Engineer: The target is a DUF4446 domain-containing protein from the Parcubacteria group.

Target sequence: MFNLFRKNKKEPENLEGVLKKLKILEVNLGELSRELEELKAQSRLFFKKVGFIRYNPFLGVGGDQSFSLALLDENNDGIVITSLFSREGNRVYAKTVEKGQSSYPLSEEEKQAIEKAKGS

Starting binder sequence: GDDDDSLATRRRIAKEIKEMAKFATTPEQQLVFEIAEAAVLGRGLAKERLVEIIEAAIEEEERRRS

Analyst: Every structure and every effect on binding we discuss is a computed prediction, not a measurement.

Engineer: The first trial makes M20N and K47H in the binder. M20, in helix 1, rests on target F52, R54, Q65 and F67. K47, in helix 3, lies along target L45, F46 and F47, with a backbone hydrogen bond to L45 and a salt bridge to D73. What do these mutations do to the strength of the complex?

Analyst: They are predicted to weaken it greatly, so the starting sequence remains the working design. No reliable bound structure emerges. Losing either the nonpolar methionine or the salt bridge could be responsible.

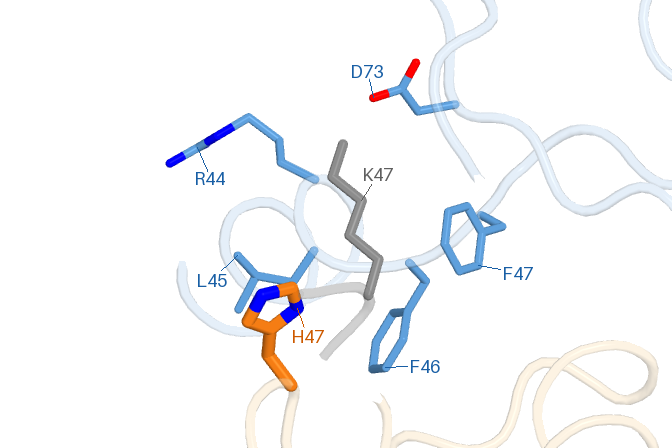
K47H overlaid on the earlier pose, with the old side chain gray, the new one orange, and target R44, L45, F46, F47 and D73 blue. In every panel, a dashed line is a polar contact in that particular model; the description keeps to bonds found in a majority of the models.

Engineer: Next, M20F changes that same methionine, and V51I replaces a helix 3 valine touching target I79. Is this favourable for binding?

Analyst: Yes, it is predicted to be favourable, and both mutations enter the working design. F20 keeps the methionine's partners and adds target S66, while I51 reaches target F47 and G78 as well as I79. Larger nonpolar side chains probably fill these spaces better, though neither can be credited alone.

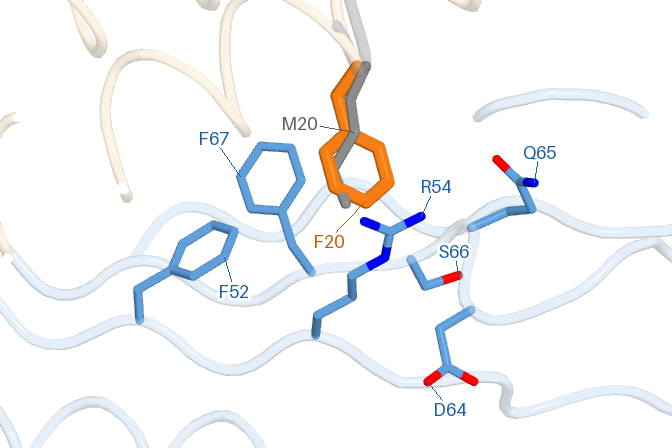
M20F beside target F52, R54, Q65, S66 and F67.

Engineer: Binder A39, in helix 2, sits against target L71, and E61, in helix 3, only grazes target V92. Does binding survive A39P with E61R intact?

Analyst: No, predicted binding weakens sharply, and both are dropped. There is no dependable pose to inspect. Proline may disrupt the helix, or arginine may be repelled by nearby target R91.

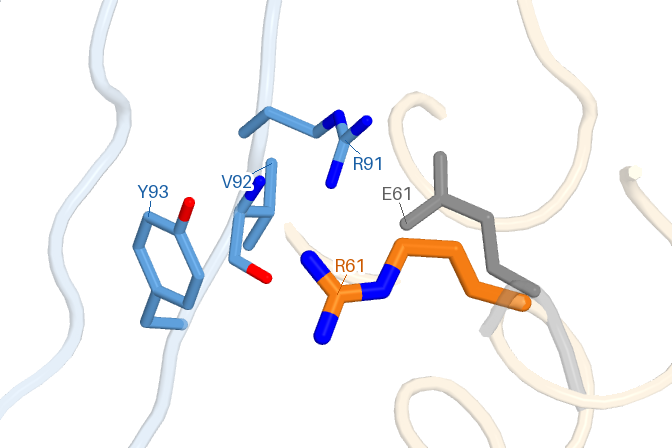
E61R overlaid on the earlier pose, near target R91, V92 and Y93.

Engineer: Binder E16, in helix 1, touches target F52 and forms a salt bridge with R54. E55, in helix 3, brushes target T96. How do E16D and E55L affect the thermodynamic favourability of binding?

Analyst: It goes up in the prediction, and both join the working design. The shorter D16 keeps the old interactions and also nestles against target R54, while L55 meets target A94. A snugger charge pair may help, as may a nonpolar side chain beside that alanine.

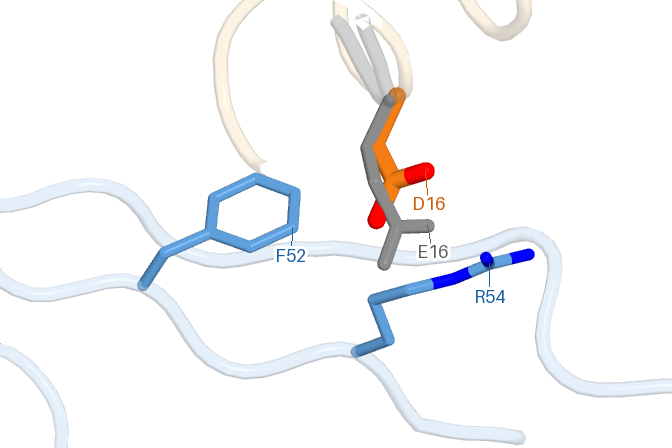
E16D with target F52 and R54.

Engineer: Binder loop residues R43 and G44 both skim target F46. What do R43P and G44E do to the complex's strength?

Analyst: They weaken it severely in the model, and neither is kept. Yet P43 makes a backbone hydrogen bond with target F47, E44 rests on target F46, and binder I13 and L55 gain target V50 and I79, respectively. These contacts don't explain the loss; loop strain might.

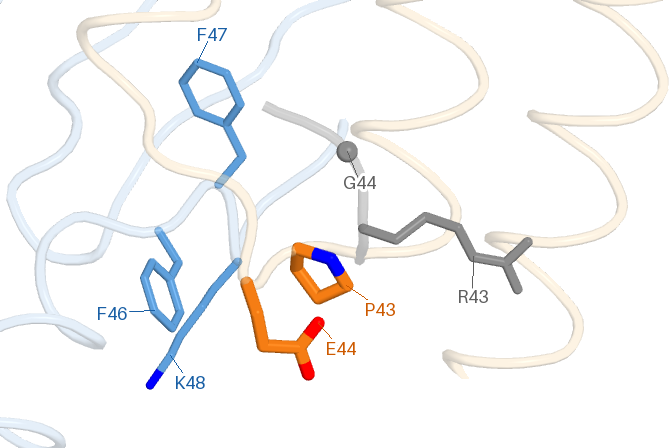
R43P and G44E near target F46, F47 and K48, with the old binder overlaid on the new pose.

Engineer: In helix 3, I58 covers target V92, Y93 and A94, while R65 lies against the similarly charged target R91. Is I58V with R65Q a favourable change?

Analyst: It is predicted to be neutral, so the working design stands. V58 loses target A94, Q65 hydrogen-bonds to target R91, and binder L55 picks up target I79. Reduced repulsion could offset reduced packing, or both could matter little.

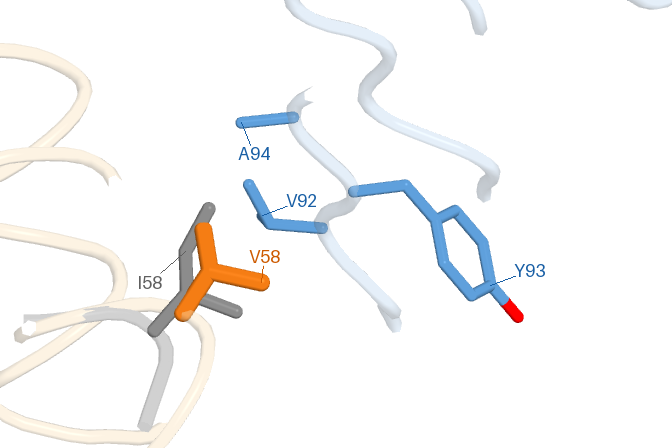
I58V against target V92, Y93 and A94.

Engineer: Binder loop residue T25 has only glancing contact with target N90, as R43 does with target F46. Does binding survive T25E with R43P?

Analyst: No, it is expected to weaken greatly, and the pair is discarded. E25 touches target G89 and N90, hydrogen-bonding to the latter's backbone, while binder Q29 loses its packing there. P43 leans on target F46, and binder A39 and L55 gain target F47 and I79. Suspicion falls on R43P, which both loop setbacks share.

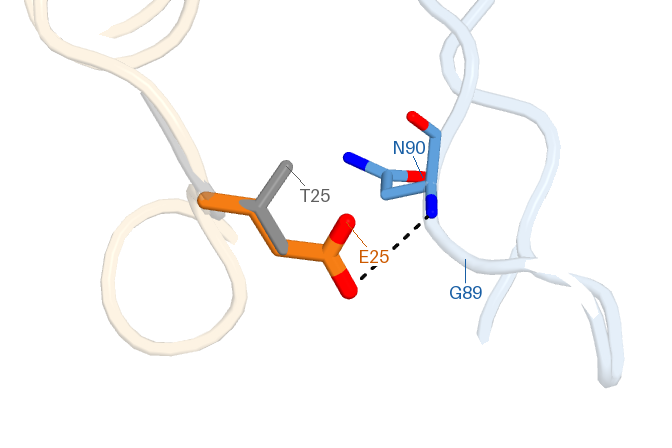
T25E beside target G89 and N90.

Engineer: V32I changes a helix 2 residue that grazes target I81 and V92, and R65Q replaces the arginine against target R91. How is the favourability of binding affected?

Analyst: The prediction leaves it essentially unaffected, and neither is adopted. I32 settles on target V92 while binder I58 loses that contact, so the packing may simply change hands. Q65 finds no lasting partner.

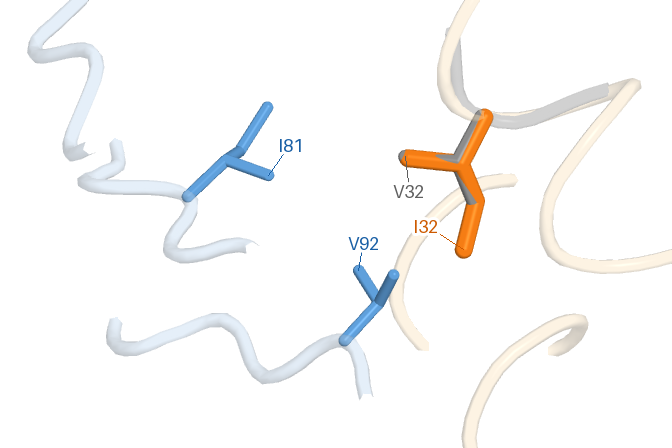
V32I near target I81 and V92.

Engineer: Now R43P, beside target F46, is paired with R65Q, beside target R91. What happens to the strength of the complex?

Analyst: Its predicted strength falls steeply, so the working design stays. P43 rests on target F46, Q65 has no stable contact, binder L55 gains target I79, and binder I58 loses target V92. Since R65Q is tolerated elsewhere, proline is the likely cause, perhaps because its ring restricts the loop's backbone.

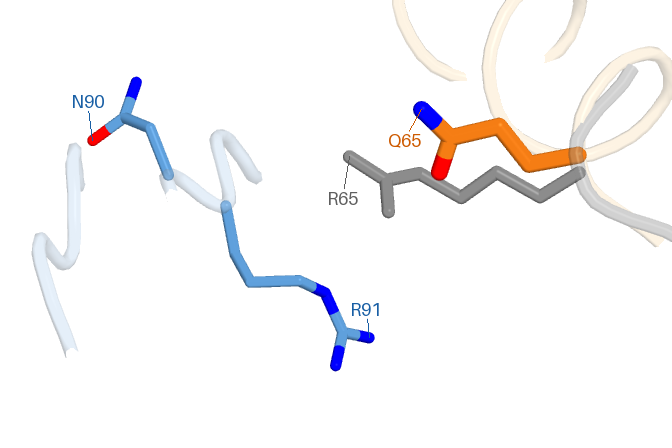
R65Q with target N90 and R91.

Engineer: Is it favourable to combine R65Q with G44E instead, replacing the loop glycine that skims target F46?

Analyst: No, it is predicted to be very unfavourable, and is not carried forward. E44 still only skims that phenylalanine, and Q65 holds nothing steadily, so contacts offer little explanation. Glycine may permit a backbone turn that glutamate adopts poorly.

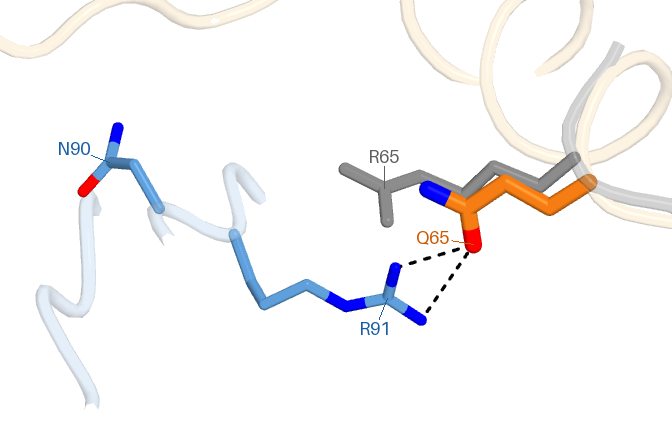
R65Q near target N90 and R91.

Engineer: Binder F20 spans target F52, R54, Q65, S66 and F67, and V40, in helix 2, touches target V50 and L69. Does binding come through F20T and V40A intact?

Analyst: No, modelled binding is far weaker, so F20 and V40 stay. The binder cannot be placed with confidence. Both mutations shrink side chains facing nonpolar target surface, probably leaving it poorly covered, but their effects can't be separated.

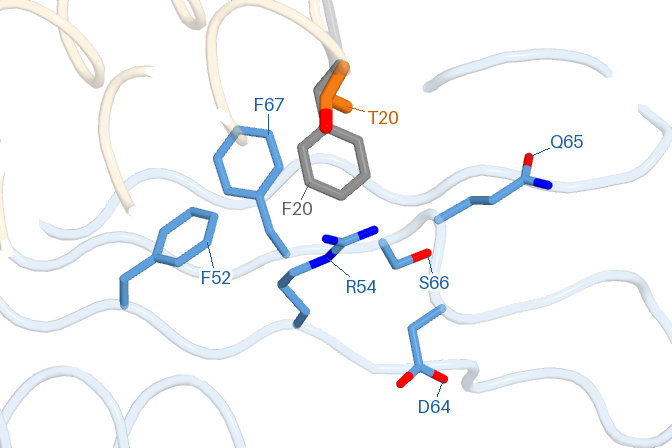
F20T overlaid on the earlier pose, among target F52, R54, Q65, S66 and F67.

Engineer: I13, in helix 1, touches target F52, and R65 meets target R91. How do I13F and R65Y affect the thermodynamics of binding?

Analyst: Computed favourability is about the same, and neither is retained. F13 reaches target V50 as well as F52, and Y65 lies against target R91. There seems to be room for these rings, without a clear benefit.

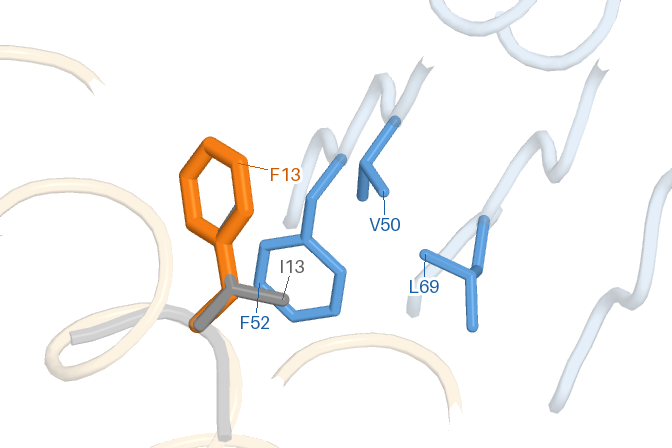
I13F with target V50, F52 and L69.

Engineer: K22, in helix 1, has no persistent target contact. What does K22A do to the complex when R65Q also replaces the arginine beside target R91?

Analyst: Nothing notable is predicted, and the working design is unchanged. Neither new residue engages the target steadily, which suggests that both positive charges are dispensable.

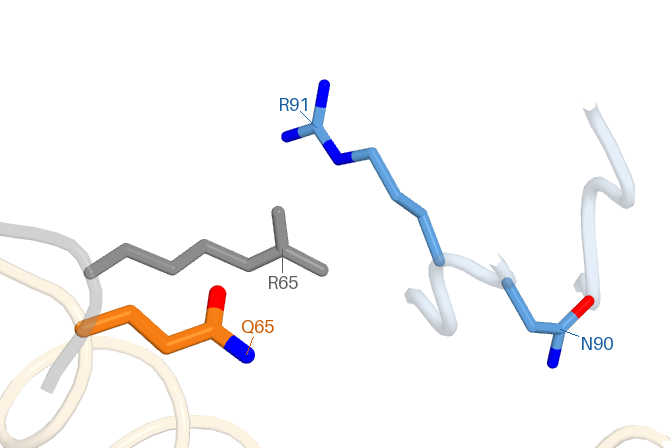
R65Q alongside target N90 and R91.

Engineer: L50, in helix 3, sits between target F47 and L71. Is L50V favourable, again with R65Q?

Analyst: Neither favourable nor harmful in the prediction, so it is set aside. V50 keeps target F47 but loses L71, Q65 has no regular partner, and binder L55 gains target I79. A somewhat smaller nonpolar residue appears adequate here.

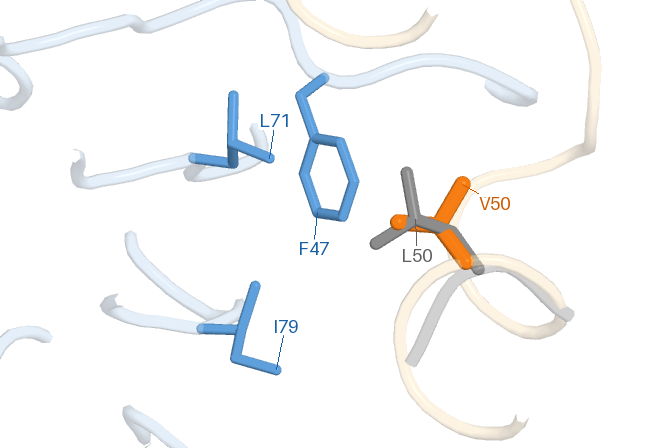
L50V among target F47, L71 and I79.

Engineer: L50M changes that same leucine, and L55M changes the one resting on target A94. Does binding survive them?

Analyst: Yes, it is predicted to stay intact without improving, so the leucines remain. M50 holds target F47 but not L71, M55 touches target I79 and A94, and binder I58 loses target V92. These sites seem to accept different nonpolar shapes.

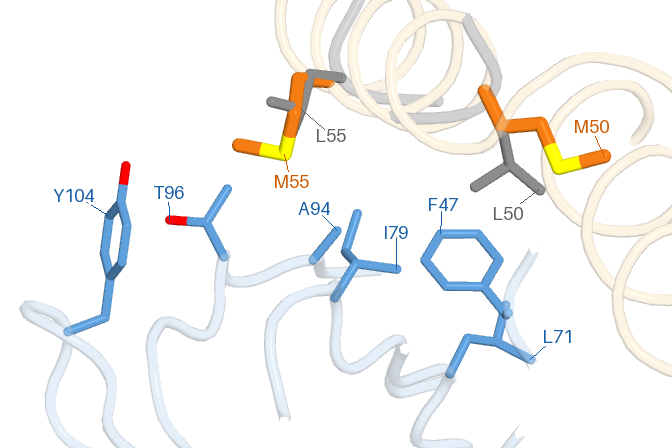
L50M and L55M with target F47, L71, I79, A94, T96 and Y104.

Engineer: F23, in helix 1, lies on target Q65 and F85, while binder loop residue A46 brushes target L45 and F46. Which way do F23G and A46W move the favourability of binding?

Analyst: It goes down in the model, and both are rejected. W46 presses against target L45 and F46, but G23 merely grazes target N90, and binder F20 loses target F52. Removing the ring and putting glycine in a helix plausibly costs more than tryptophan returns.

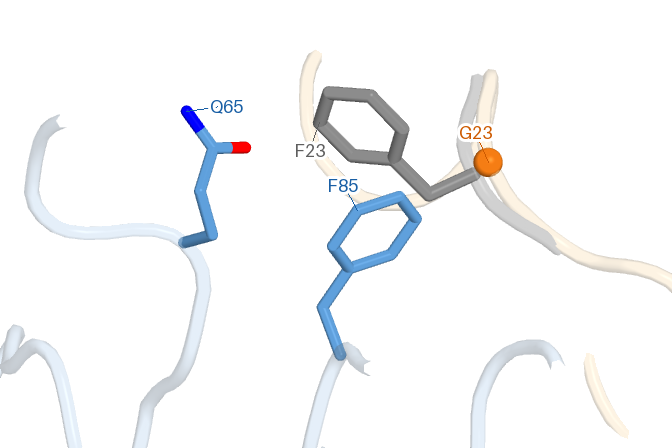
F23G beside target Q65 and F85.

Engineer: Q29, in helix 2, touches target N90 and V92 and hydrogen-bonds to N90's side chain and backbone. Binder I58 covers target V92, Y93 and A94. What do Q29H and I58L do to binding strength?

Analyst: Nothing notable, as computed, and neither is taken up. L58 keeps the same partners, H29 retains only target V92, and binder F23 loses target Q65. The hydrogen bonds to N90 therefore look nonessential.

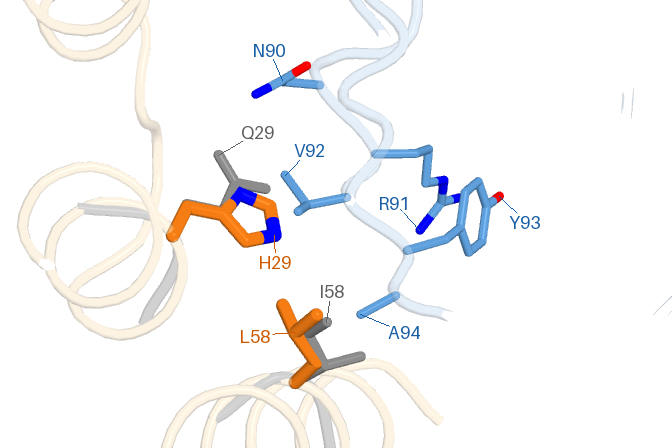
Q29H and I58L along target N90, R91, V92, Y93 and A94.

Engineer: Binder I13 rests on target F52, and binder F23 on target Q65 and F85. Is I13N with F23T favourable?

Analyst: No, predicted binding is much worse, and the working design stands. No trustworthy pose results. Small polar side chains probably deprive helix 1 of hydrophobic packing, though either mutation could dominate.

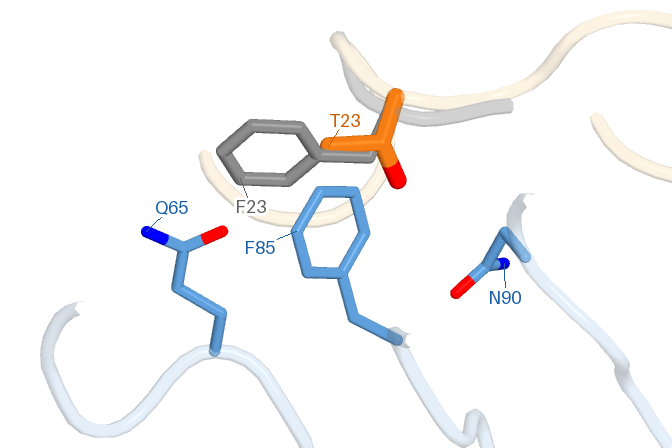
F23T overlaid on the earlier pose, near target Q65, F85 and N90.

Engineer: I13Y replaces that isoleucine on target F52, and L45G changes the binder's own L45, a loop residue lightly touching target F46. Does binding survive intact?

Analyst: No, it is predicted to weaken drastically, and both are dropped. Y13 touches target V50 and F52, while G45 has no stable contact. Binder K47 loses its salt bridge to target D73, and binder F23 and L50 lose target Q65 and F47, respectively. Since phenylalanine is tolerated at 13, a loosened loop is plausible, but tyrosine's hydroxyl could also be responsible.

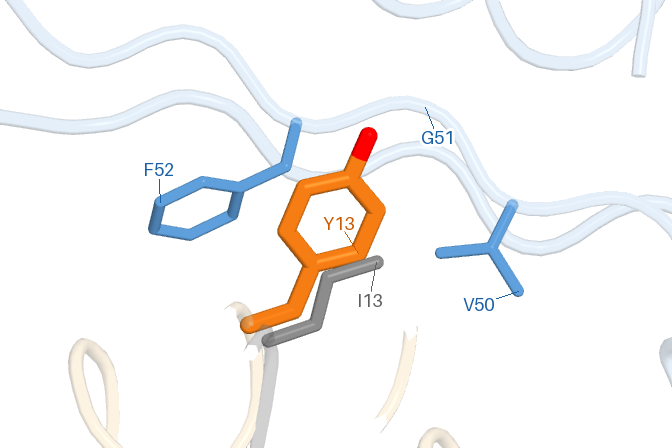
I13Y near target V50, G51 and F52, with the old binder overlaid on the new pose.

Engineer: Which design is best overall?

Analyst: The working design with E16D, M20F, V51I and E55L. It is predicted to bind far better than the start, with a confidently modelled interface.

Its sequence is: GDDDDSLATRRRIAKDIKEFAKFATTPEQQLVFEIAEAAVLGRGLAKERLIEIILAAIEEEERRRS

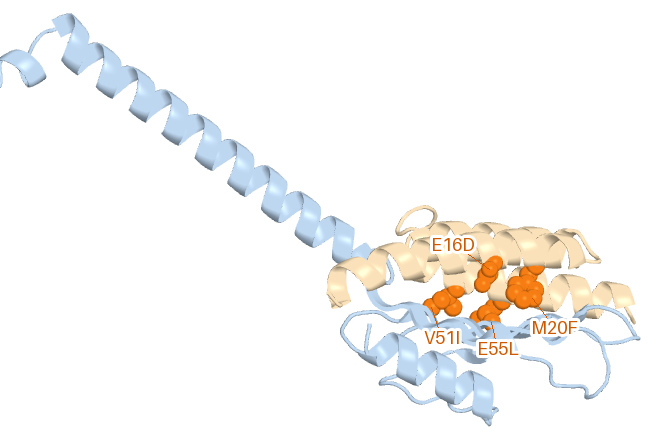
The whole final complex, with the target pale blue, the binder pale orange, and side chains that differ from the start as orange spheres.

Engineer: What does this target want from a binder?

Analyst: The predictions favour broad nonpolar coverage of its strands. In helix 1, that means phenylalanine at 20 over target F52 and F67, another at 23 against target F85, and a sizeable hydrophobic residue at 13. In helix 2, F33 covers target F67 and V92, though no trial varies it, while A39 and V40 meet target L71, V50 and L69. Helix 3 suits nonpolar residues at 50, 51, 54, 55 and 58, facing target F47, I79, I81 and V92 through A94.

Around that surface, the favoured design pairs D16 with target R54 and K47 with target D73. Binder positions 22, 29, 32, 50, 58 and 65 tolerate the substitutions tried. Because mutations come in pairs, individual preferences remain inferences.

The predictions argue against small or polar replacements at the hydrophobic anchors, proline at 43, glutamate in place of G44, and probably proline within helix 2. They favour preserving the binder's loop before helix 3, even when changing it offers extra contacts.